Nanobody design against a Clostridium tetratricopeptide repeat protein

The target is a tetratricopeptide repeat protein from Clostridium, possibly a single domain of it. The site spans its N-terminal stretch and neighboring helices, where hydrophobic side chains lie among charged ones. Structures and binding outcomes here are all computed, and none has been measured.

Target sequence: MFEIIERDLEDILKEKIKSCNFAIENIDSLESIKHMDKVYLSRAQFRLTLIKEFNYDDTYEEVLKDVEEALKINPNNLNGQKLKVEVEELLKNS

Starting nanobody: QVQLQESGGGLVQAGGSLRLSCAASGSSIEDALAGWYRQAPGKQREFVAISAKFYAIYAGSVKGRFTISRDNAKNTVYLQMNSLEPEDTAVYYCNVIQGKKTYWGQGTQVTVSA

In silico complex, binder last:
């Protein structure tokens, strides 16, 4: 019973990542890029959850790349700054 | 091992509000995924909301009306439910995912009368 609930969240995260991928792949067609730091950061956060809790094959380096893109767009994104520290610590321990 | 205890369910009229609590013991849930699912009689269980360290996700049917939050000092996650509708009537289950393990509370009944 509860395994189905767990996969429901996993599926939701995958769908959210697909939405992020769509926005990133179409960035040149969009008229505004000022919120793209949040899109990259969201993808990083969802991918990190899938790696940590659902055993996905993505790497912490791939997550860090998304975090760094977010901070390139908006260096003052506080959640991005905090997530960078967390992912760098995970890389150091892996 | 995480143990979960829900509270705050009850009977409320449509348009009203309730706040559900899920107190965790055994381990800190500060870095865990913590959230809520619900199941109405005769229906499949459905996702309501999940909180992670840096983000929250809501089901479309509750977005804008429900707010998930945490109090790390009390090791507790909350679901503030506003503008309740009869369709929100269900047993609400706390859910924690941590260390690749899934933990569930016993459920708390929410009943919204017209």
């Amino acid at each position: 019973m509860f395994e189905i609930i767990e996969r429901d969240l996993e599926d939701i995260l995958k769908e959210k990542i697909k939405s992020c991928n769509f926005a990133i792949e179409n960035i040149d067609s969009l008229e505004s890029i000022k919120h793209m730091d949040k899109v990259y950061l969201s993808r990083a956060q969802f991918r990190l959850t899938l790696i940590k809790e659902f055993n996905y094959d993505d790497t912490y380096e791939e997550v860090l790349k998304d975090v760094e893109e977010a901070l390139k767009i908006n260096p003052n994104n506080l959640n991005g700054q905090k997530l960078k520290v967390e992912v760098e610590e995970l890389l150091k321990n892996s | 091992q995480v143990q979960l205890q829900e509270s705050g369910g009850g009977l409320v009229q449509a348009g009203g509000s309730l706040r559900l609590s899920c107190a965790a013991s055994g381990s800190s849930i500060e870095d865990a995924l913590a959230g809520w699912y619900r199941q109405a009689p005769g229906k499949q269980r459905e996702f309501v909301a999940i909180s992670a360290k840096f983000y929250a996700i809501y089901a479309g049917s509750v977005k804008g009306r429900f707010t998930i939050s945490r109090d790390n000092a009390k090791n507790t996650v909350y679901l503030q439910m506003n503008s309740l509708e009869p369709e929100d009537t269900a047993v609400y289950y706390c859910n924690v995912i941590q260390g690749k393990k899934t933990y569930w509370g016993q459920g708390t009944q929410v009943t919204v009368s017209a």

Numbering is sequential along each chain, with no antibody scheme. All edits are in the binder. Each design is made from and compared with the incumbent, the best so far, which is initially the starting nanobody.

Leu33Pro + Phe54Tyr changes a CDR1 leucine resting on target Thr49 and Glu53, and a CDR2 phenylalanine lying against target Lys82 and Leu83. In the prediction, this design looks like a wash, and the incumbent stays. Binder Tyr54 hydrogen-bonds to target Glu86 and touches Gln45 and Leu83, while Pro33 trades target Thr49 for Leu9. Binder Gly99 loses its backbone bond to target Glu53, so gains and losses may cancel.

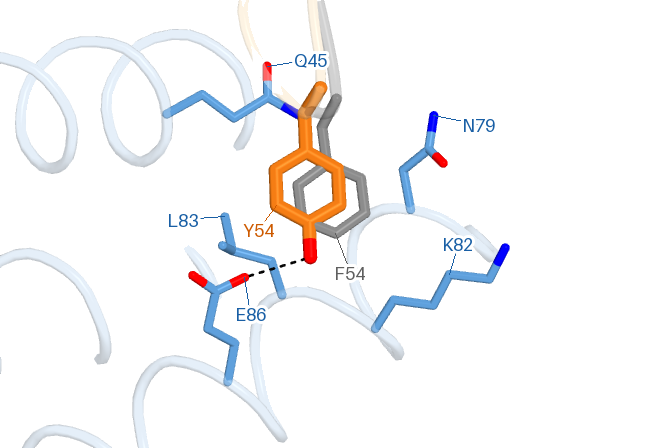
Phe54Tyr near target Gln45, Lys82, Leu83 and Glu86, with the old side chain gray, the new one orange and target residues blue. Each close-up shows one of several predicted models, with close polar atoms joined by dashes; the text goes by what most predictions agree on, which may be fewer bonds.

Tyr55His + Gly99Leu alters CDR2 and CDR3. Binder Tyr55 nestles against target Leu13, Gln45 and Phe46 and hydrogen-bonds to Thr49, while Gly99 bonds through its backbone to target Glu53. The pair is a large predicted loss for binding. No reliable complex emerges. The smaller histidine may fail to span the tyrosine's contacts, though the leucine could contribute.

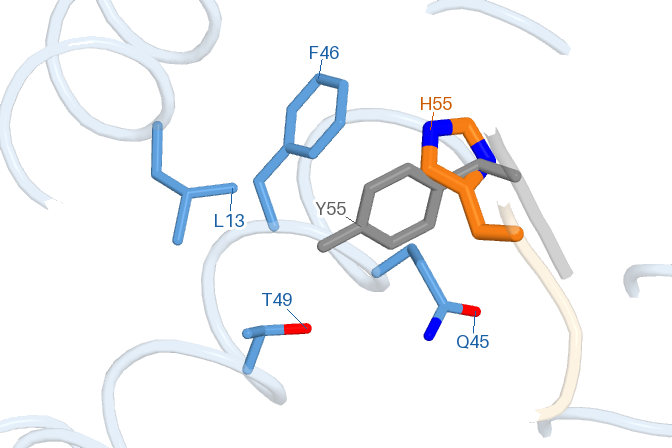
Tyr55His with target Leu13, Gln45, Phe46 and Thr49.

Tyr55Arg + Ile57Leu replaces the same tyrosine and a CDR2 isoleucine that leans on target Lys16 and Phe46. The predicted call is sharply reduced binding. The model finds no dependable placement, perhaps because a flexible, charged arginine suits the Leu13 and Phe46 surface of the target poorly.

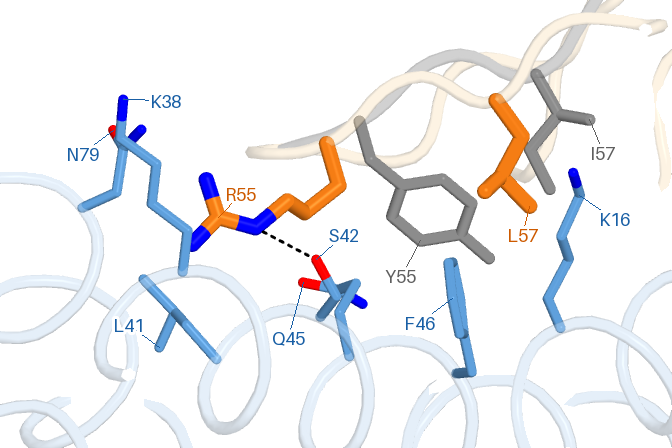
Tyr55Arg + Ile57Leu near target Lys16, Gln45 and Phe46.

Phe54Asn + Ile57Trp changes the residues flanking binder Tyr55, which touch target Lys82 and Leu83 on one side and Lys16 and Phe46 on the other. Should the binder carry both, its predicted affinity falls steeply. The docking becomes uncertain. Asparagine gives up an aromatic surface and tryptophan may crowd its neighbors, so either could be responsible.

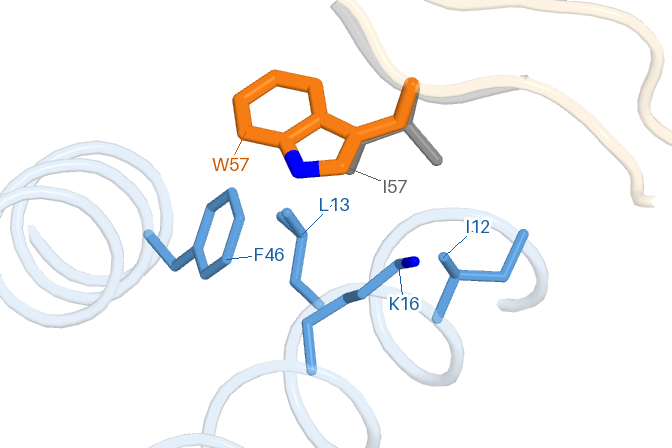
Ile57Trp, laid onto the earlier design's pose, with target Ile12, Leu13, Lys16 and Phe46.

Tyr55Asn + Ile57Leu swaps the two CDR2 side chains that share target Phe46. If it goes ahead, the incumbent is predicted to be by far the better binder. There is no trustworthy pose to inspect. Asparagine can hydrogen-bond, but is probably too short and polar to replace the ring.

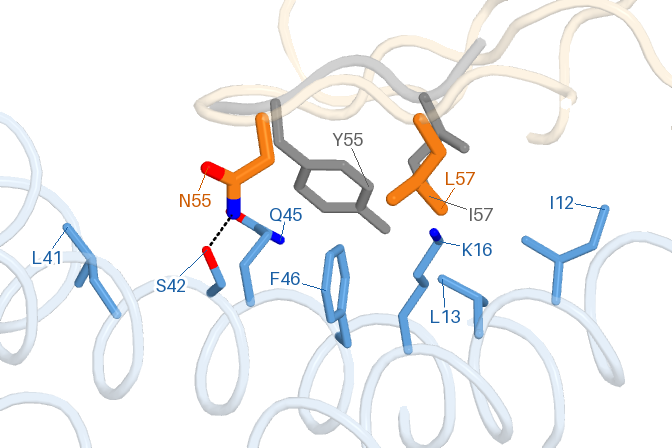
Tyr55Asn + Ile57Leu near target Leu13, Lys16, Gln45 and Phe46.

Ile50Ser + Tyr55Phe changes a CDR2 isoleucine touching target Leu9 and removes the hydroxyl that bonds to target Thr49. This combination is expected to lower affinity greatly. The complex is again unresolved. The hydroxyl may matter, but serine also strips hydrophobic cover from target Leu9, and the effects cannot be separated.

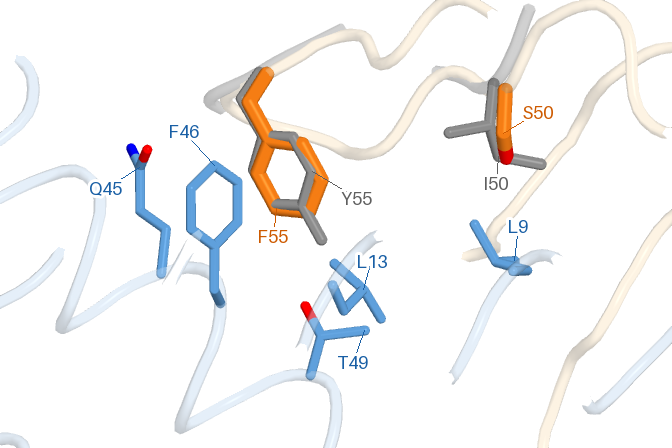
Ile50Ser + Tyr55Phe with target Leu9, Leu13, Phe46 and Thr49.

Phe54Pro + Tyr55Trp replaces the adjacent rings that meet target Leu83 and Phe46, respectively. As modelled, the design looks like a long step backward. It settles into no credible pose. Proline may distort the loop, and tryptophan is bulkier than tyrosine and places its hydrogen-bond donor differently.

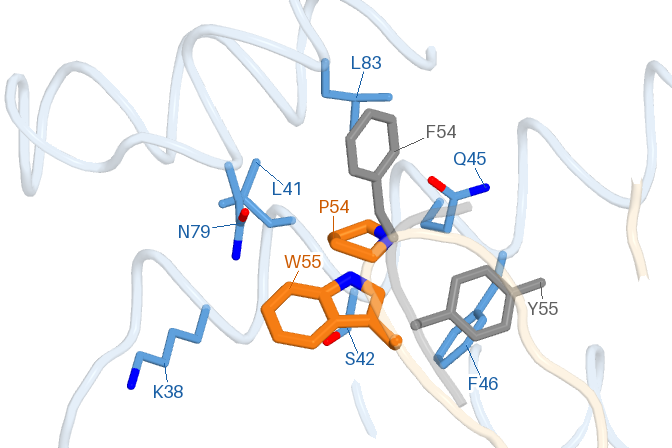
Phe54Pro + Tyr55Trp near target Gln45, Phe46, Asn79 and Leu83.

Tyr55Val + Gln98Tyr pairs a change to the tyrosine at target Thr49 with one to a CDR3 glutamine that only grazes target Glu53. It is a heavy loss for computed binding. No convincing arrangement appears. Valine has neither the reach nor the hydroxyl of tyrosine, making it the likelier cause.

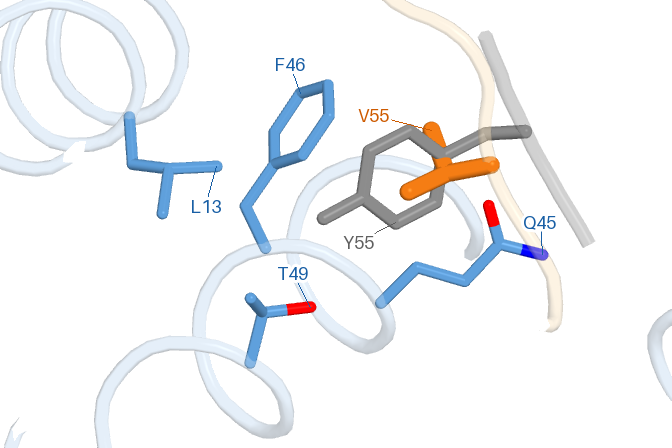
Tyr55Val with target Leu13, Gln45, Phe46 and Thr49.

Leu33Val + Tyr55Asn shortens two side chains that both meet target Thr49. The predicted call is much weaker binding, with no secure pose. Every design that replaces binder Tyr55 has fared this way. Each carries a second edit, but the pattern suggests that the tyrosine anchors the interface.

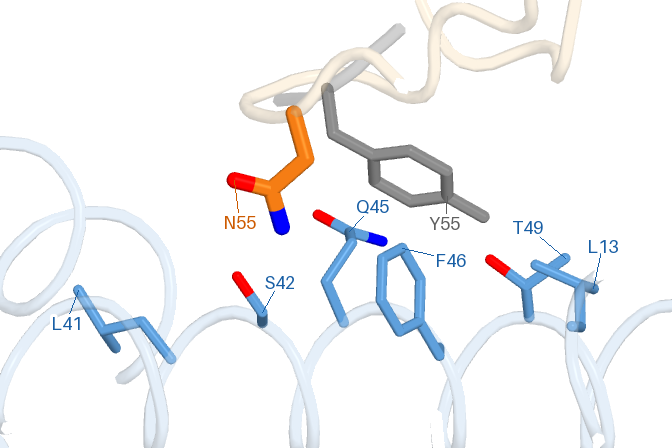
Tyr55Asn near target Leu13, Gln45, Phe46 and Thr49.

Ile50Val + Gly99Tyr trims the side chain on target Leu9 and enlarges the residue whose backbone bonds to target Glu53. Should the binder carry both, its predicted affinity rises, and this design becomes the incumbent. Both contacts persist, and binder Leu33 and Ile97 now touch the target's Phe54. The binder may sit more snugly, though the contacts do not show which edit helps.

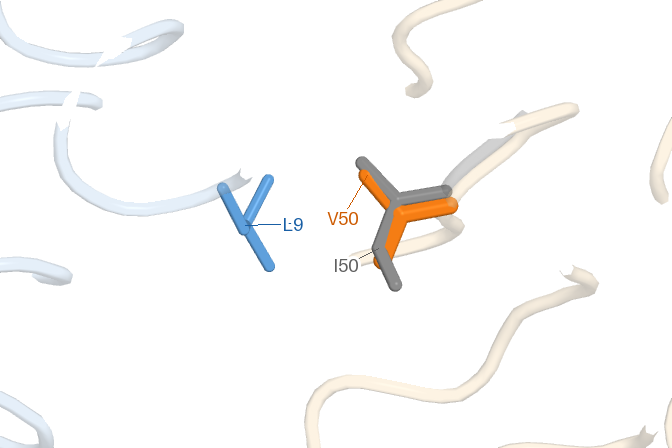
Ile50Val beside target Leu9.

Ile97Trp + Lys100Arg edits CDR3. Binder Ile97 lies against target Glu53 and Phe54, while Lys100 runs along target Lys52, Glu53 and Asn55, hydrogen-bonding to the latter two. If it goes ahead, the incumbent is expected to remain the better binder. Arg100 adds bonds to the target backbone at Ile51 and Lys52, but Trp97 exchanges target Glu53 for Glu6, and binder Leu33 loses target Phe54. The bulky tryptophan may disturb the packing more than the new bonds repay.

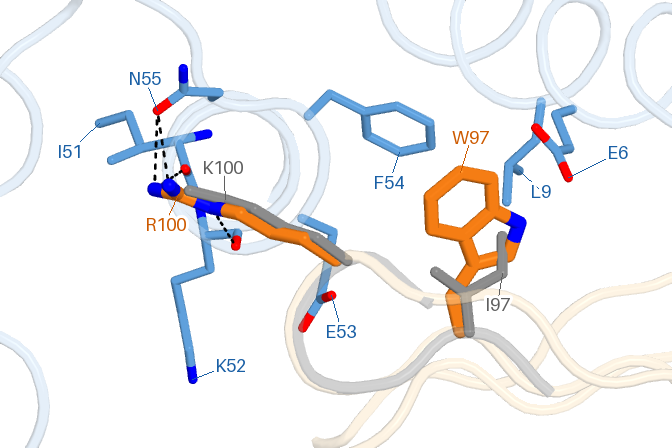
Ile97Trp + Lys100Arg with target Glu6, Ile51, Lys52, Glu53, Phe54 and Asn55.

Ala52Gly + Thr102Arg changes a CDR2 and a CDR3 residue, neither in steady contact with the target in the incumbent. The pair is expected to raise affinity and is carried forward. Binder Arg102 forms a salt bridge with target Asp8, which framework Tyr37 now also touches and hydrogen-bonds. A long, positive side chain plausibly suits this acidic stretch. Gly52 makes no lasting contact, although an effect on loop shape is possible.

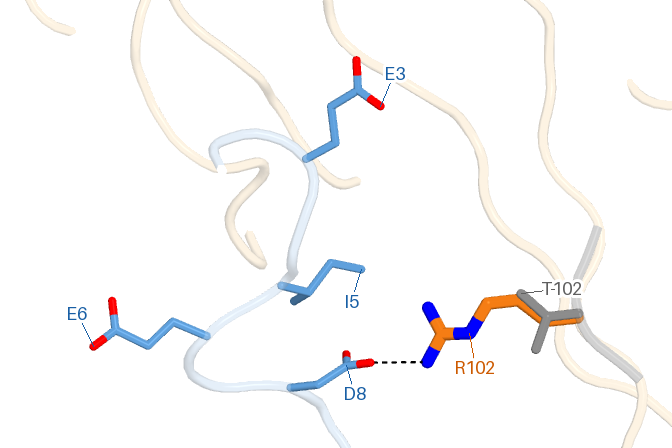
Thr102Arg near target Glu3, Ile5, Glu6 and Asp8.

Glu30Ser + Phe54Tyr changes a CDR1 residue with no regular target contact and the ring now touching target Asn79, Lys82 and Leu83. The modelled design looks about even, so the incumbent stays. Binder Tyr54 keeps those neighbors, adds target Gln45 and bonds to Glu86, while Ser30 remains uninvolved. An exposed hydrogen bond may earn little because it competes with water.

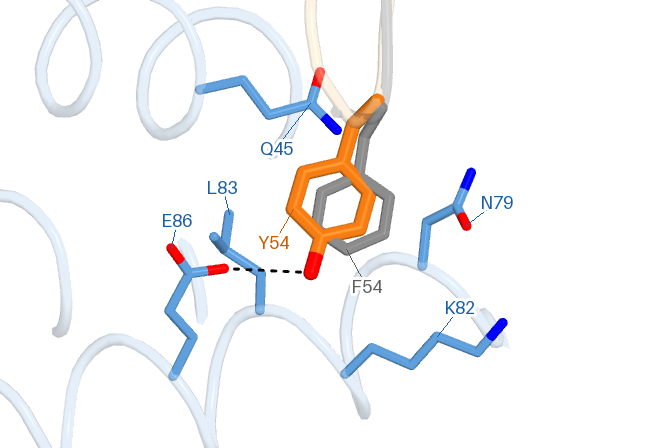
Phe54Tyr with target Gln45, Asn79, Lys82, Leu83 and Glu86.

Leu33Ile + Arg102Tyr alters the leucine on target Thr49 and Glu53 and the arginine paired with target Asp8. It is a predicted loss for binding. Binder Ile33 retains only target Thr49, and Tyr102 lies against target Glu6 and Phe54. The salt bridge and binder Tyr37's hold on Asp8 both vanish, suggesting that aromatic packing is a poor substitute for the charge.

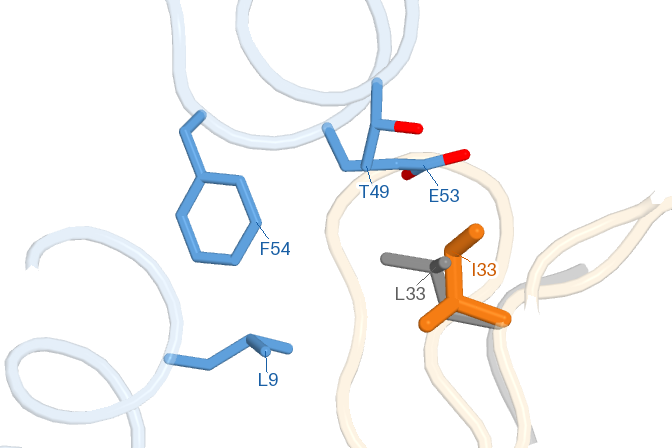
Leu33Ile near target Leu9, Thr49, Glu53 and Phe54.

Leu33Val + Ile97Val + Lys100Val shrinks three side chains gathered around target Glu53. The predicted call is greatly reduced binding. Binder Val33 keeps its contacts, but Val97 loses target Phe54, and Val100 touches only target Asn55, without the lysine's hydrogen bonds. The links to target Asp8 also disappear, so the shorter side chains probably loosen CDR3 as a whole.

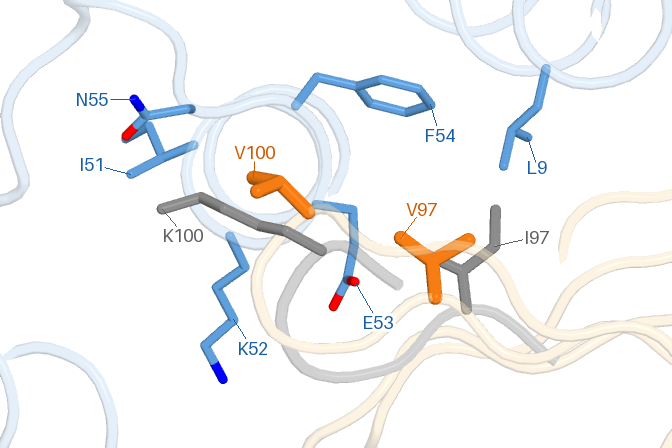
Ile97Val + Lys100Val with target Lys52, Glu53, Phe54 and Asn55.

Leu33Asp + Tyr99Leu changes the leucine on target Thr49 and Glu53 and the tyrosine whose backbone bonds to that glutamate. Should the binder carry both, its computed affinity drops markedly. Binder Leu99 preserves the bond, but Asp33 puts a negative charge close to target Glu53, and binder Tyr55 loses target Leu13. Repulsion is the likely problem, and new framework bonds to the target's N-terminal stretch do not make up for it.

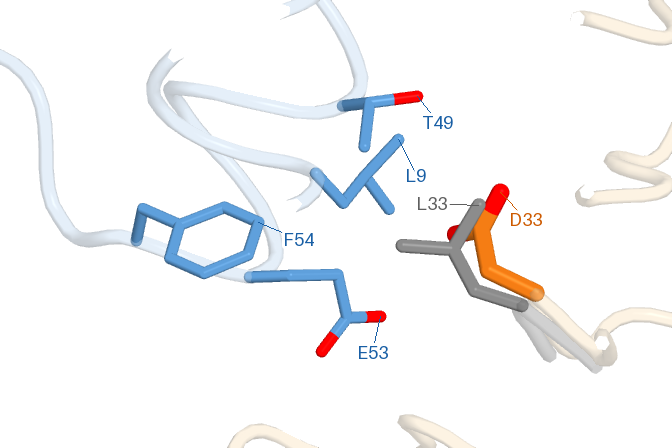
Leu33Asp near target Leu9, Thr49, Glu53 and Phe54.

Ile57Tyr + Tyr99Gln replaces the isoleucine, now against target Ile12 and Lys16, and the tyrosine at target Glu53. If it goes ahead, the incumbent is predicted to bind better. Binder Gln99 keeps the backbone bond, while Tyr57 touches only target Lys16. Losing the hydrophobic contact with target Ile12 may explain the decline, though removing the ring at binder position 99 could also count.

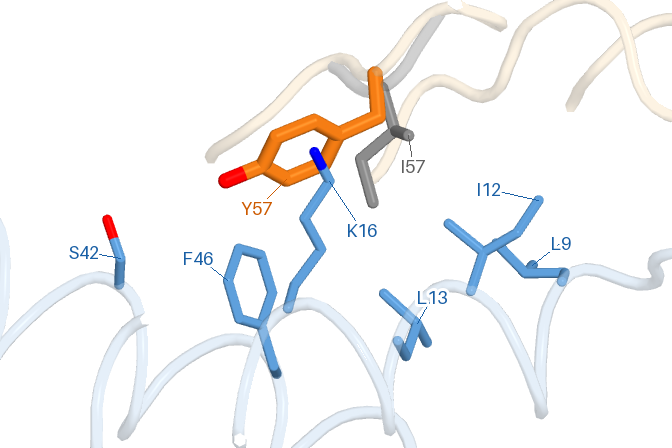
Ile57Tyr with target Ile12, Leu13, Lys16 and Phe46.

Lys53Pro + Phe54Tyr + Ala56Glu reworks CDR2. Binder Lys53 forms a salt bridge with target Glu86, Phe54 touches target Asn79, Lys82 and Leu83, and Ala56 has no steady partner. The combination is expected to raise affinity and becomes the incumbent. The salt bridge goes, and neither Pro53 nor Glu56 holds a target contact. Binder Tyr54 bonds to target Glu86 and fits against Gln45, Leu48 and Leu83, while framework Phe47 reaches target Leu9. Since Phe54Tyr brought no gain in earlier pairings, its companions may matter, perhaps with proline shaping the loop to seat the ring.

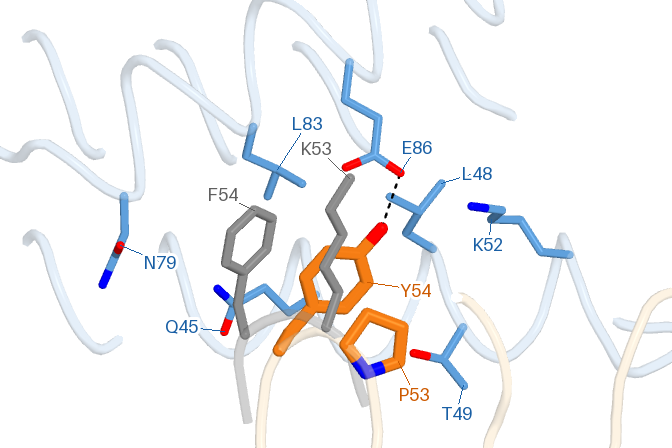
Lys53Pro + Phe54Tyr with target Gln45, Leu48, Leu83 and Glu86.

The best design overall carries Ile50Val + Ala52Gly + Lys53Pro + Phe54Tyr + Ala56Glu + Gly99Tyr + Thr102Arg. It is predicted to bind far better than the starting nanobody, with a confidently modelled interface.

Final nanobody: QVQLQESGGGLVQAGGSLRLSCAASGSSIEDALAGWYRQAPGKQREFVAVSGPYYEIYAGSVKGRFTISRDNAKNTVYLQMNSLEPEDTAVYYCNVIQYKKRYWGQGTQVTVSA

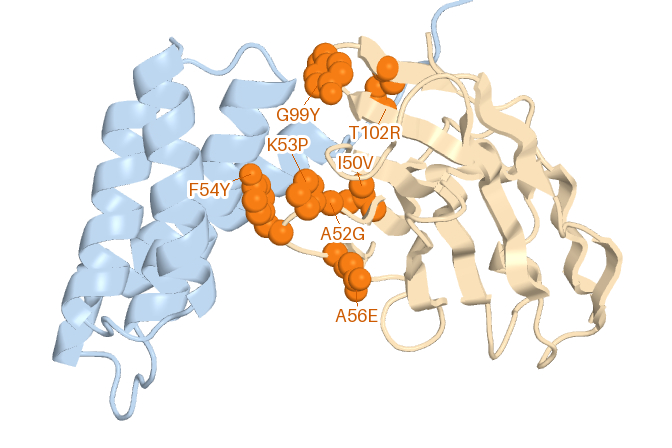
The whole final complex, with the target pale blue, the binder pale orange and side chains that differ from the start as orange spheres.

Against this target, the predictions favor a CDR2 built around Tyr55, with its ring on target Leu13 and Phe46 and its hydroxyl at Thr49. Beside it they favor an aromatic residue at binder position 54, preferably tyrosine bonded to target Glu86 when accompanied by Pro53 and Glu56. Aliphatic side chains suit binder positions 50 and 57, facing target Leu9 and Lys16. Around target Glu53, the favored binder residues are Leu33, Ile97, Tyr99 and Lys100, the last two bonding through their backbones. Target Asp8 is best met by binder Arg102 and Tyr37.

The predictions argue against replacing binder Tyr55, putting an acid at position 33, shortening positions 97 and 100 together, or removing the charge at 102. Designs with larger rings at 57 or 97 also fare worse. Because every edit was tried in combination, these preferences remain inferences.